The target is a coenzyme A pyrophosphatase from Chloroflexota.

Target sequence: MPYGRPTGVVGEGANGPRLGGVLLLLYCVEEELHLVLTRRPDYDGVHSGQVSFPGGRHEPPEALTTTALRETWEEIGIPASEIELLGELTPLYVIPSNFEVHPFVGHYIGTGRPRFSPDVREVAAILEVPLRLLLDPTTRVEELMELRGGLRLRVPCFRVGEHAVWGATAMMLSEFLERLRYVRYVEEHPFI

Starting sequence of the 64-residue minibinder: MKARFEYQGFSFALIYEEETGEYELFFLDSNGNYDSSQLSLYSEDELLKIAEAGKKAIKRKYNN

The predicted pose of the binder on its target:
């Protein structure tokens, strides 16, 4: 069960959740592990300006791993042949859209830094984030979001430079970092 | 002022801040604890609809 489902129901049968796949792509720069995030262009809408992993909607009959890899190539230009899949995180159910996101973890196996080639219609910016930044507890903050009509809400975020990473992306990052500490992956790469 | 309410099978709380005239919305887990992360999965339009349900709950609780 994706975390974030304390009450309510997931659609089933003809109204079952739509599926998507995202890729947490790891790579090394100067002996320090990084991951890559994308920022959407500033449009009105649910995802306007939001920071997320590369990924997108499942297109049957492909496997969900193929979804994540295909979307990564389409959005930031890194081909599947240069990525080794390492595993997956817990699927996350997105209540308003009846959408289930399957996050996969991969490692860039090409030489040096990946050469990103963003699709400017889908990606306004590439964010290359050192894992050391995400592991720093001062990066985890709570932001006050102001919406129209005098409505406010508080959301937990990772502060990455001038960007606030929140929502499903932040939830998936939290799980990844927790698992990383458990399996001691960070200790195998002297960069913290 | 504060009211708890349900919307489409999920539990929420809405708090009216008299000093600012603003509303703050909270998601409630099955134990009644605030879980602020869940709100970030909703669109602004849906959050506004949830807030309207909360305003009605405040009105019922406080006779307004």
């Amino acid at each position: 069960m994706p975390y974030g489902r304390p009450t309510g129901v997931v659609g089933e049968g003809a109204n079952g959740p739509r599926l998507g796949g995202v890729l947490l792509l790891l790579y090394c720069v100067e002996e320090e592990l990084h991951l890559v995030l994308t920022r959407r262009p500033d449009y009105d809408g649910v995802h306007s300006g939001q920071v997320s992993f590369p990924g997108g909607r499942h297109e049957p009959p492909e496997a969900l791993t193929t979804t994540a890899l295909r979307e990564t190539w389409e959005e930031i230009g890194i081909p599947a042949s240069e990525i080794e899949l390492l595993g997956e995180l817990t699927p996350l159910y997105v209540i308003p859209s009846n959408f289930e996101v399957h996050p996969f973890v991969g490692h860039y196996i090409g030489t040096g830094r990946p050469r990103f080639s963003p699709d400017v219609r889908e990606v306004a910016a590439i964010l290359e984030v050192p894992l050391r930044l995400l592991l720093d507890p001062t990066t985890r903050v709570e932001e006050l979001m102001e919406l129209r009509g005098g409505l406010r809400l508080r959301v937990p975020c990772f502060r990455v430079g001038e960007h606030a990473v929140w929502g499903a992306t932040a939830m998936m990052l939290s799980e990844f970092l927790e698992r990383l500490r458990y399996v001691r992956y960070v200790e195998e790469h002297p960069f913290i | 002022m504060k009211a708890r309410f349900e919307y489409q099978g999920f539990s929420f709380a809405l708090i009216y801040e008299e000093e600012t005239g603003e509303y703050e919305l909270f998601f409630l887990d099955s134990n009644g604890n605030y879980d602020s992360s869940q709100l970030s999965l909703y669109s602004e339009d849906e959050l506004l609809k949830i807030a309207e349900a909360g305003k009605k709950a405040i009105k019922r609780k406080y006779n307004n």

The site on the target includes a strand bearing R152, L153 and R154, a largely hydrophobic patch around I95, P96 and M171, and the N-terminal loop around Y3. All structures and effects on binding here are computed estimates, not measurements.

## Variant 1: Y23N/S30R

Problem: Binder strand residue Y23 makes backbone hydrogen bonds with target G150 and R152, while binder loop residue S30 has no lasting contact. Does Y23N/S30R leave affinity intact?

Solution: Yes, predicted affinity is about the same, and the starting sequence remains the working design. N23 touches target L151 and keeps both bonds, which presumably need no aromatic ring.

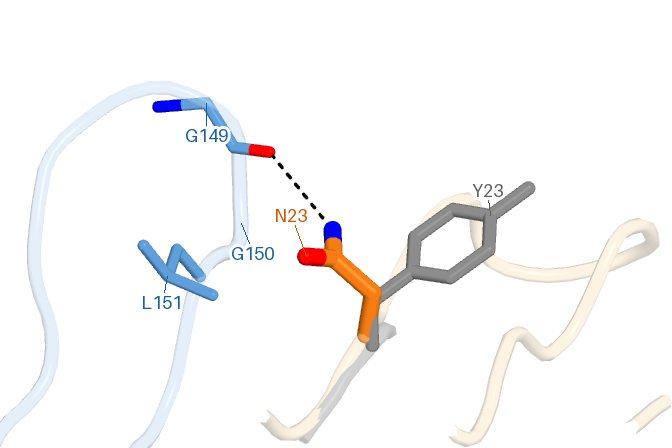
Y23N near target G149, G150 and L151, with the old side chain gray, the new one orange and target residues blue. Throughout, dashed lines are the polar contacts of just the one model drawn; the text counts only contacts that most of the models share.

## Variant 2: A13V/K56E

Problem: Neither A13, in the binder's second strand, nor K56, in its helix, steadily touches the target. Does A13V/K56E strengthen binding?

Solution: Yes, predicted binding strengthens, and this becomes the working design. Both positions stay outside the interface, but binder F27 and Q38 now meet target I95. Valine suits strands and may steady the fold, though either mutation could be responsible.

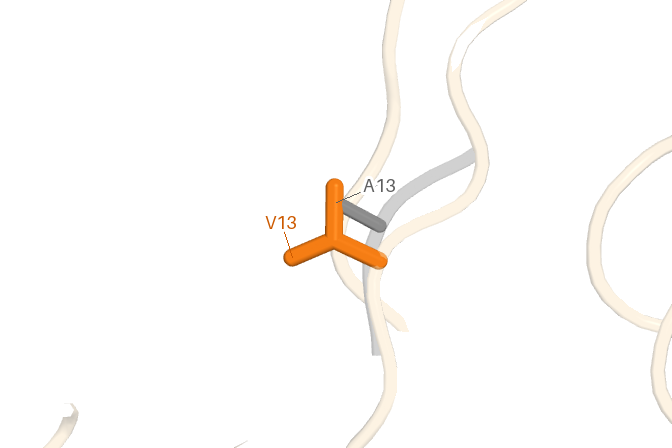
A13V, with no target residue close enough to show.

## Variant 3: F10E/Q38A

Problem: The binder's strand residue F10 and loop residue Q38 both rest against target I95. Is binding lost with F10E/Q38A?

Solution: Yes, predicted binding declines. The binder shifts, E10 hydrogen-bonds to target T7 and G8, and both positions leave I95. The new polar contacts apparently cannot replace that packing.

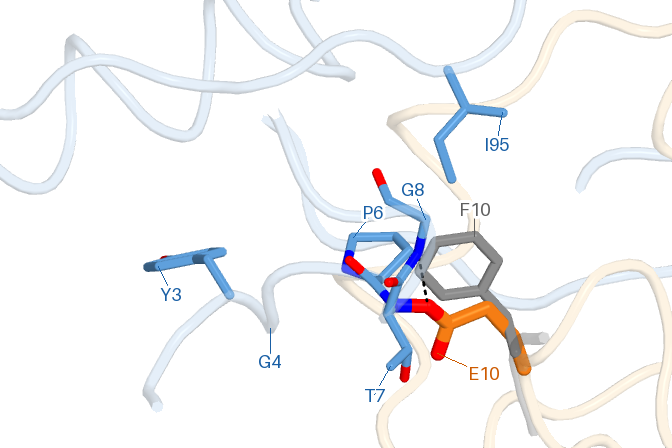
F10E near target P6, T7, G8 and I95.

## Variant 4: N64Q

Problem: N64, at the binder's C-terminus, has no regular target partner. Does N64Q leave affinity intact?

Solution: Yes, computed affinity holds. Q64 is similarly polar and equally uninvolved, and it is not carried forward.

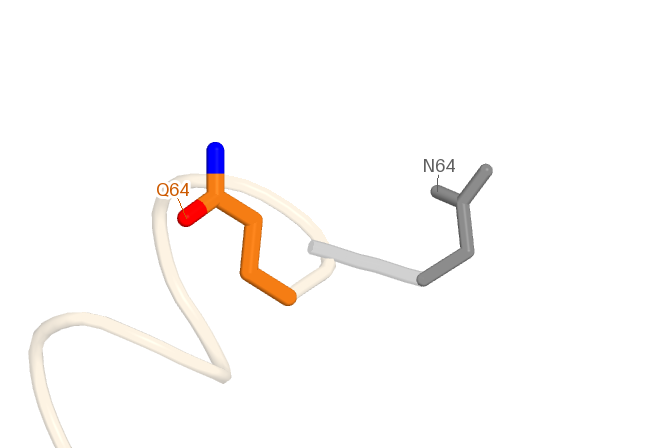
N64Q, with the old binder overlaid on the new pose and no target residue nearby.

## Variant 5: F10S/F27E

Problem: Binder F10 and F27, on neighboring strands, both touch target I95. Does F10S/F27E strengthen binding?

Solution: No, modelled binding gets weaker. E27 forms a salt bridge with target R5, but the binder shifts and both contacts with I95 disappear. Polar side chains probably cover this hydrophobic spot poorly.

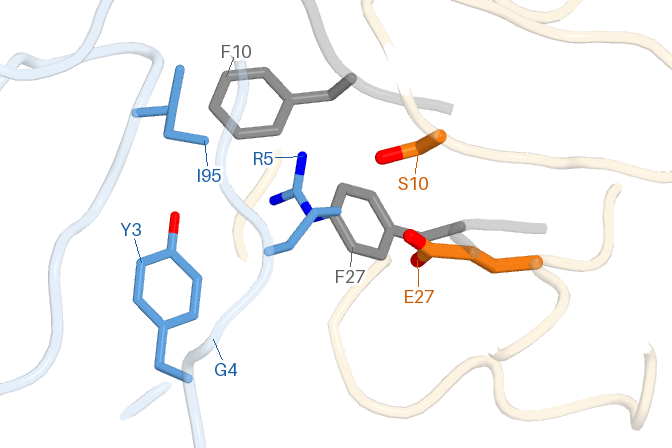
F10S/F27E near target Y3, R5 and I95.

## Variant 6: Q38Y/L39M

Problem: In the binder's loop, Q38 meets target I95 and L39 meets target L153. Is binding lost with Q38Y/L39M?

Solution: Yes, predicted binding declines sharply. M39 keeps its partner, Y38 lies against target Y3 and M171, and binder S40 loses its hydrogen bond to target G167. The bulky ring may distort the loop, but its effect is not isolated.

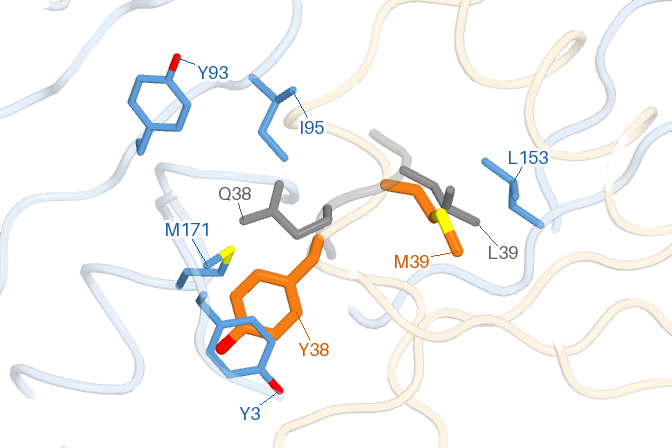
Q38Y/L39M near target Y3, I95, L153 and M171.

## Variant 7: E22I/F27H

Problem: On the binder's third strand, E22 forms a salt bridge with target R152, and F27 touches target I95. Does E22I/F27H leave affinity intact?

Solution: No, computed affinity drops and the pose shifts. I22 still touches R152 but cannot pair with its charge, and H27 has no stable contact. Either loss could matter.

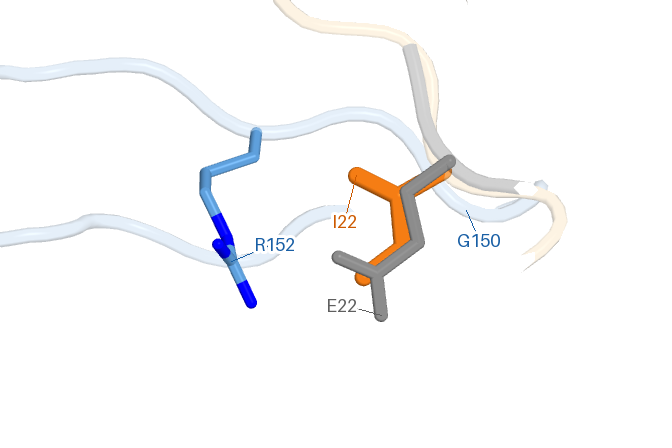
E22I beside target G150 and R152.

## Variant 8: F10V/F27L

Problem: Binder F10 and F27 place two aromatic rings against target I95. Does F10V/F27L strengthen binding?

Solution: Yes, binding is predicted to strengthen, and both mutations join the working design. V10 only grazes I95 and L27 has no steady partner, so the contacts do not explain the gain. Smaller side chains that remain hydrophobic may fit more easily.

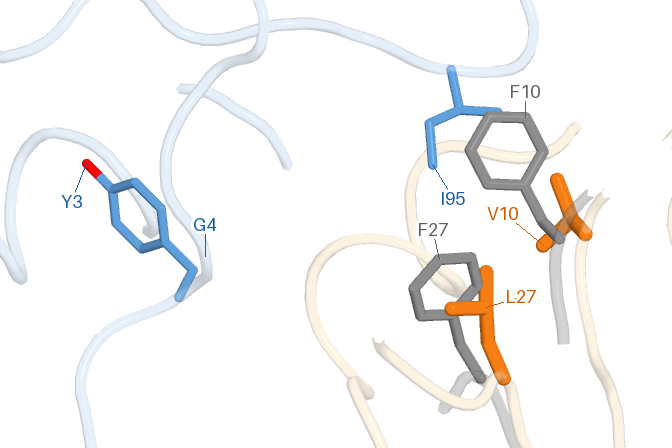
F10V/F27L near target Y3, G4 and I95.

## Variant 9: L41E

Problem: Binder loop residue L41 nestles among target V94, P96, G167, A168 and M171. Is binding lost with L41E?

Solution: No, the prediction is a gain, and the working design takes L41E. Glutamate keeps the first three contacts and hydrogen-bonds to the backbone of A168. That residue begins a target helix, where free backbone NH groups likely welcome a negative charge.

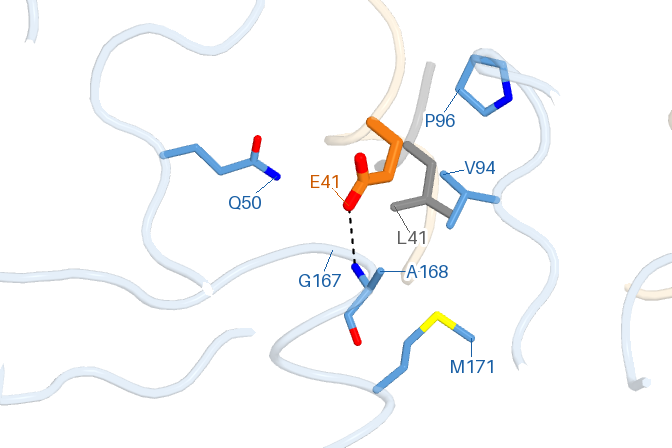
L41E among target V94, P96, G167, A168 and M171.

## Variant 10: E22D

Problem: Binder E22 pairs with the charge of target R152. Does E22D leave affinity intact?

Solution: Yes, expected affinity is intact. D22 keeps the salt bridge and also touches target G150, suggesting that a shorter acid suffices. The working design retains E22.

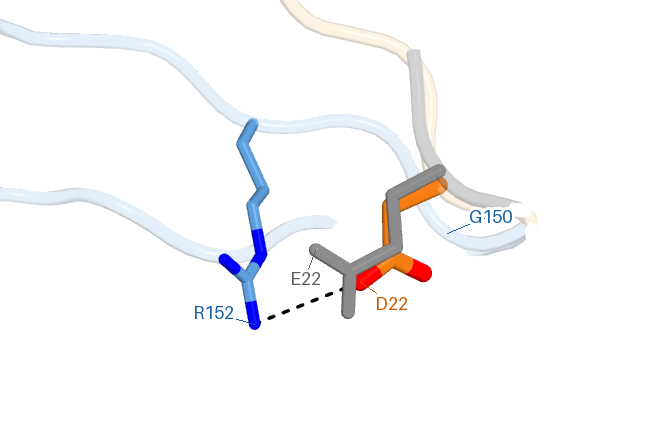
E22D beside target G150 and R152.

## Variant 11: E22N/E24K

Problem: Binder E22 and E24 form salt bridges with target R152 and R154, respectively. Does E22N/E24K strengthen binding?

Solution: No, predicted binding gets much weaker. N22 hydrogen-bonds to R152 and K24 pairs with target E142, but the backbone pairing between the strands slips. The two acids probably help keep them aligned.

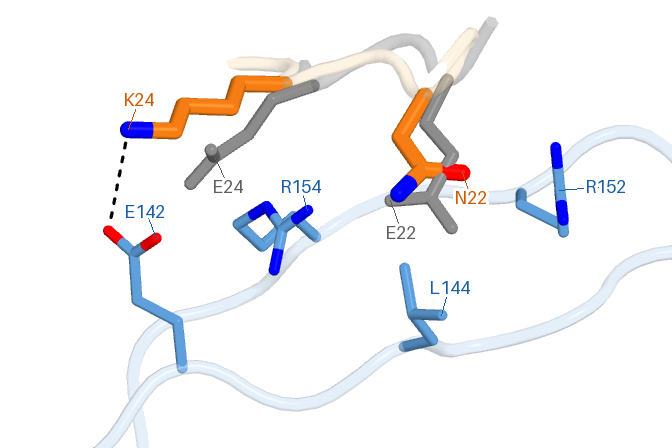
E22N/E24K near target E142, L144, R152 and R154, with the old binder overlaid on the new pose.

## Variant 12: L14Y/L27I

Problem: In the binder's sheet, L14 brushes target L151, and L27 now rests on target Y3. Is binding lost with L14Y/L27I?

Solution: Yes, modelled binding falls steeply. Y14 has no lasting contact, I27 meets target I95, and binder L25 loses its backbone bond to target R152. Either new shape may disturb the sheet.

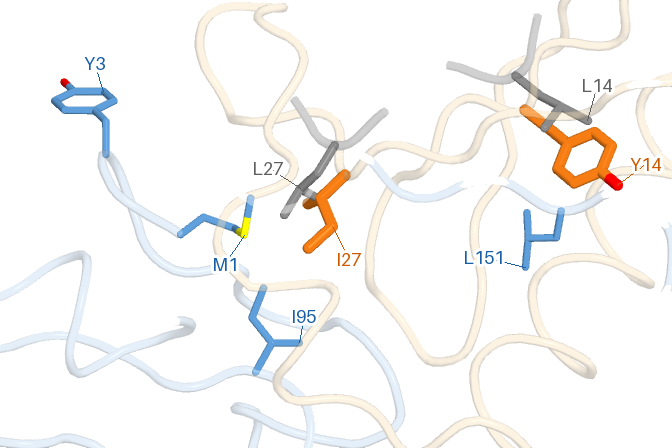
L14Y/L27I near target M1, Y3, I95 and L151.

## Variant 13: N31H/E46R

Problem: Binder loop residue N31 lightly touches target P2, and binder helix residue E46 grazes target P96. Does N31H/E46R leave affinity intact?

Solution: Yes, predicted affinity is about level, and neither mutation is kept. H31 has no steady partner, while R46 lies against P96 and hydrogen-bonds to its backbone. Immobilizing a flexible arginine may offset that benefit.

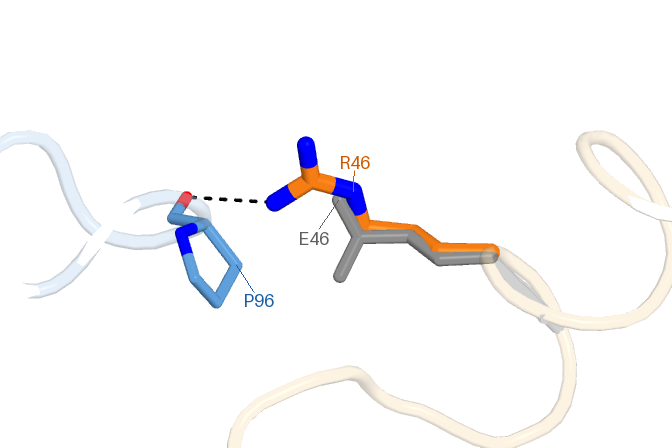
E46R beside target P96.

## Variant 14: L25K/E46K

Problem: Binder L25 pairs its backbone with target R152 and touches target L153, while binder E46 skims target P96. Does L25K/E46K strengthen binding?

Solution: No, computed binding is far weaker. K25 only brushes target E142, and both the strand pairing and the salt bridge to target R154 disappear. Lysine beside two target arginines is a plausible cause, though E46K may contribute.

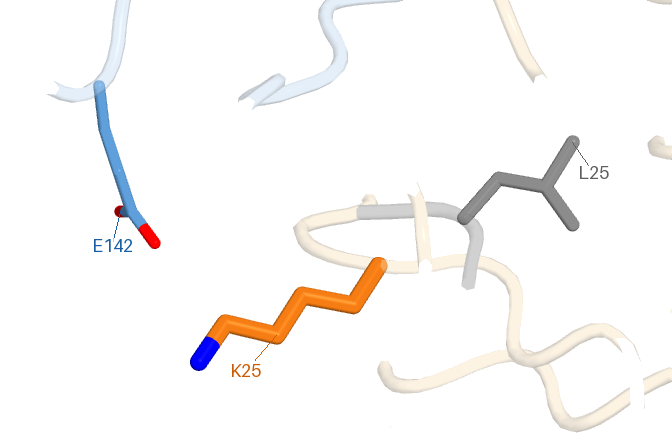
L25K near target E142, with the old binder overlaid on the new pose.

## Variant 15: E24R

Problem: Binder E24 lies against target R154 in a salt bridge. Is binding lost with E24R?

Solution: Yes, a large decline is predicted. R24 puts a positive charge beside R154, and two backbone bonds between the strands break, probably through repulsion.

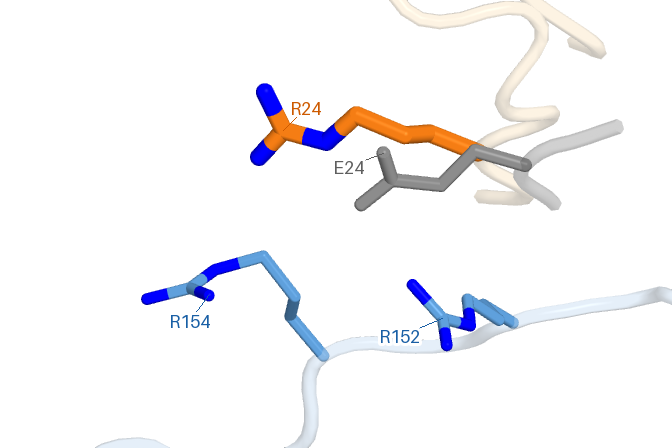
E24R beside target R152 and R154.

## Variant 16: E24Q

Problem: Binder E24 offers target R154 a negative charge, whereas glutamine is similar in size but neutral. Does E24Q leave affinity intact?

Solution: No, predicted affinity drops, though less than with E24R. Q64 scarcely reaches target R152 and R154, suggesting that the charge itself matters.

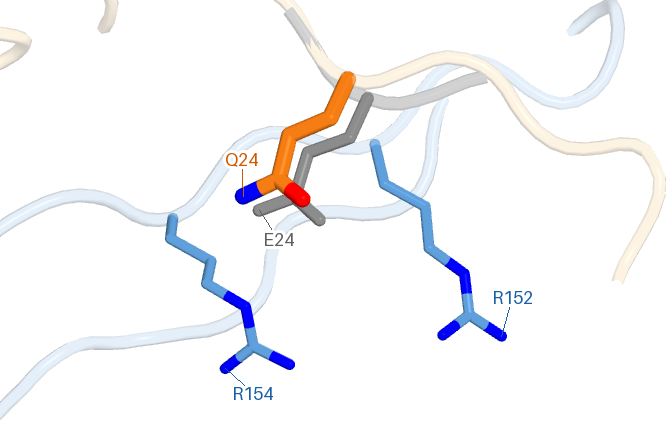
E24Q beside target R152 and R154.

## The resulting design

The best design is variant 9, carrying F10V/A13V/F27L/L41E/K56E. It is predicted to bind far better than the start, with a confidently modelled interface.

Final sequence: MKARFEYQGVSFVLIYEEETGEYELFLLDSNGNYDSSQLSEYSEDELLKIAEAGKEAIKRKYNN

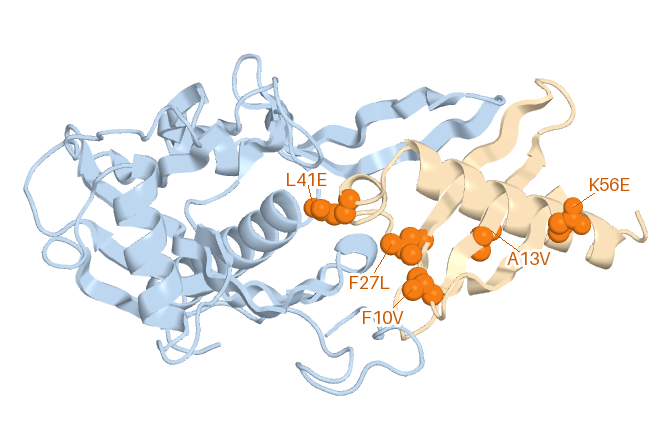
The final complex, with the target pale blue, the binder pale orange and the mutated side chains as orange spheres.

## What this target wants

The predictions favor a binder strand whose positions 23 and 25 pair with the backbone of target G150 and R152, with acids facing the target's arginines. Binder position 22 accepts glutamate or aspartate, 23 accepts tyrosine or asparagine, and 24 prefers glutamate to a neutral or positive residue. Binder leucines 25, 39 and 47 cover target L153, and binder E44 and D45 pair with target R148, although none of these five is tested alone.

At the hydrophobic patch, the predictions favor valine and leucine together at binder positions 10 and 27. They also favor a binder loop in which Q38 meets target I95, S40 bonds to target G167, and E41 bonds to the backbone of target A168.

They argue most clearly against a positive charge at binder position 24. On evidence from paired mutations only, they also disfavor polar residues at 10 and 27, an uncharged residue at 22, lysine at 25, and the combinations Q38Y/L39M and L14Y/L27I.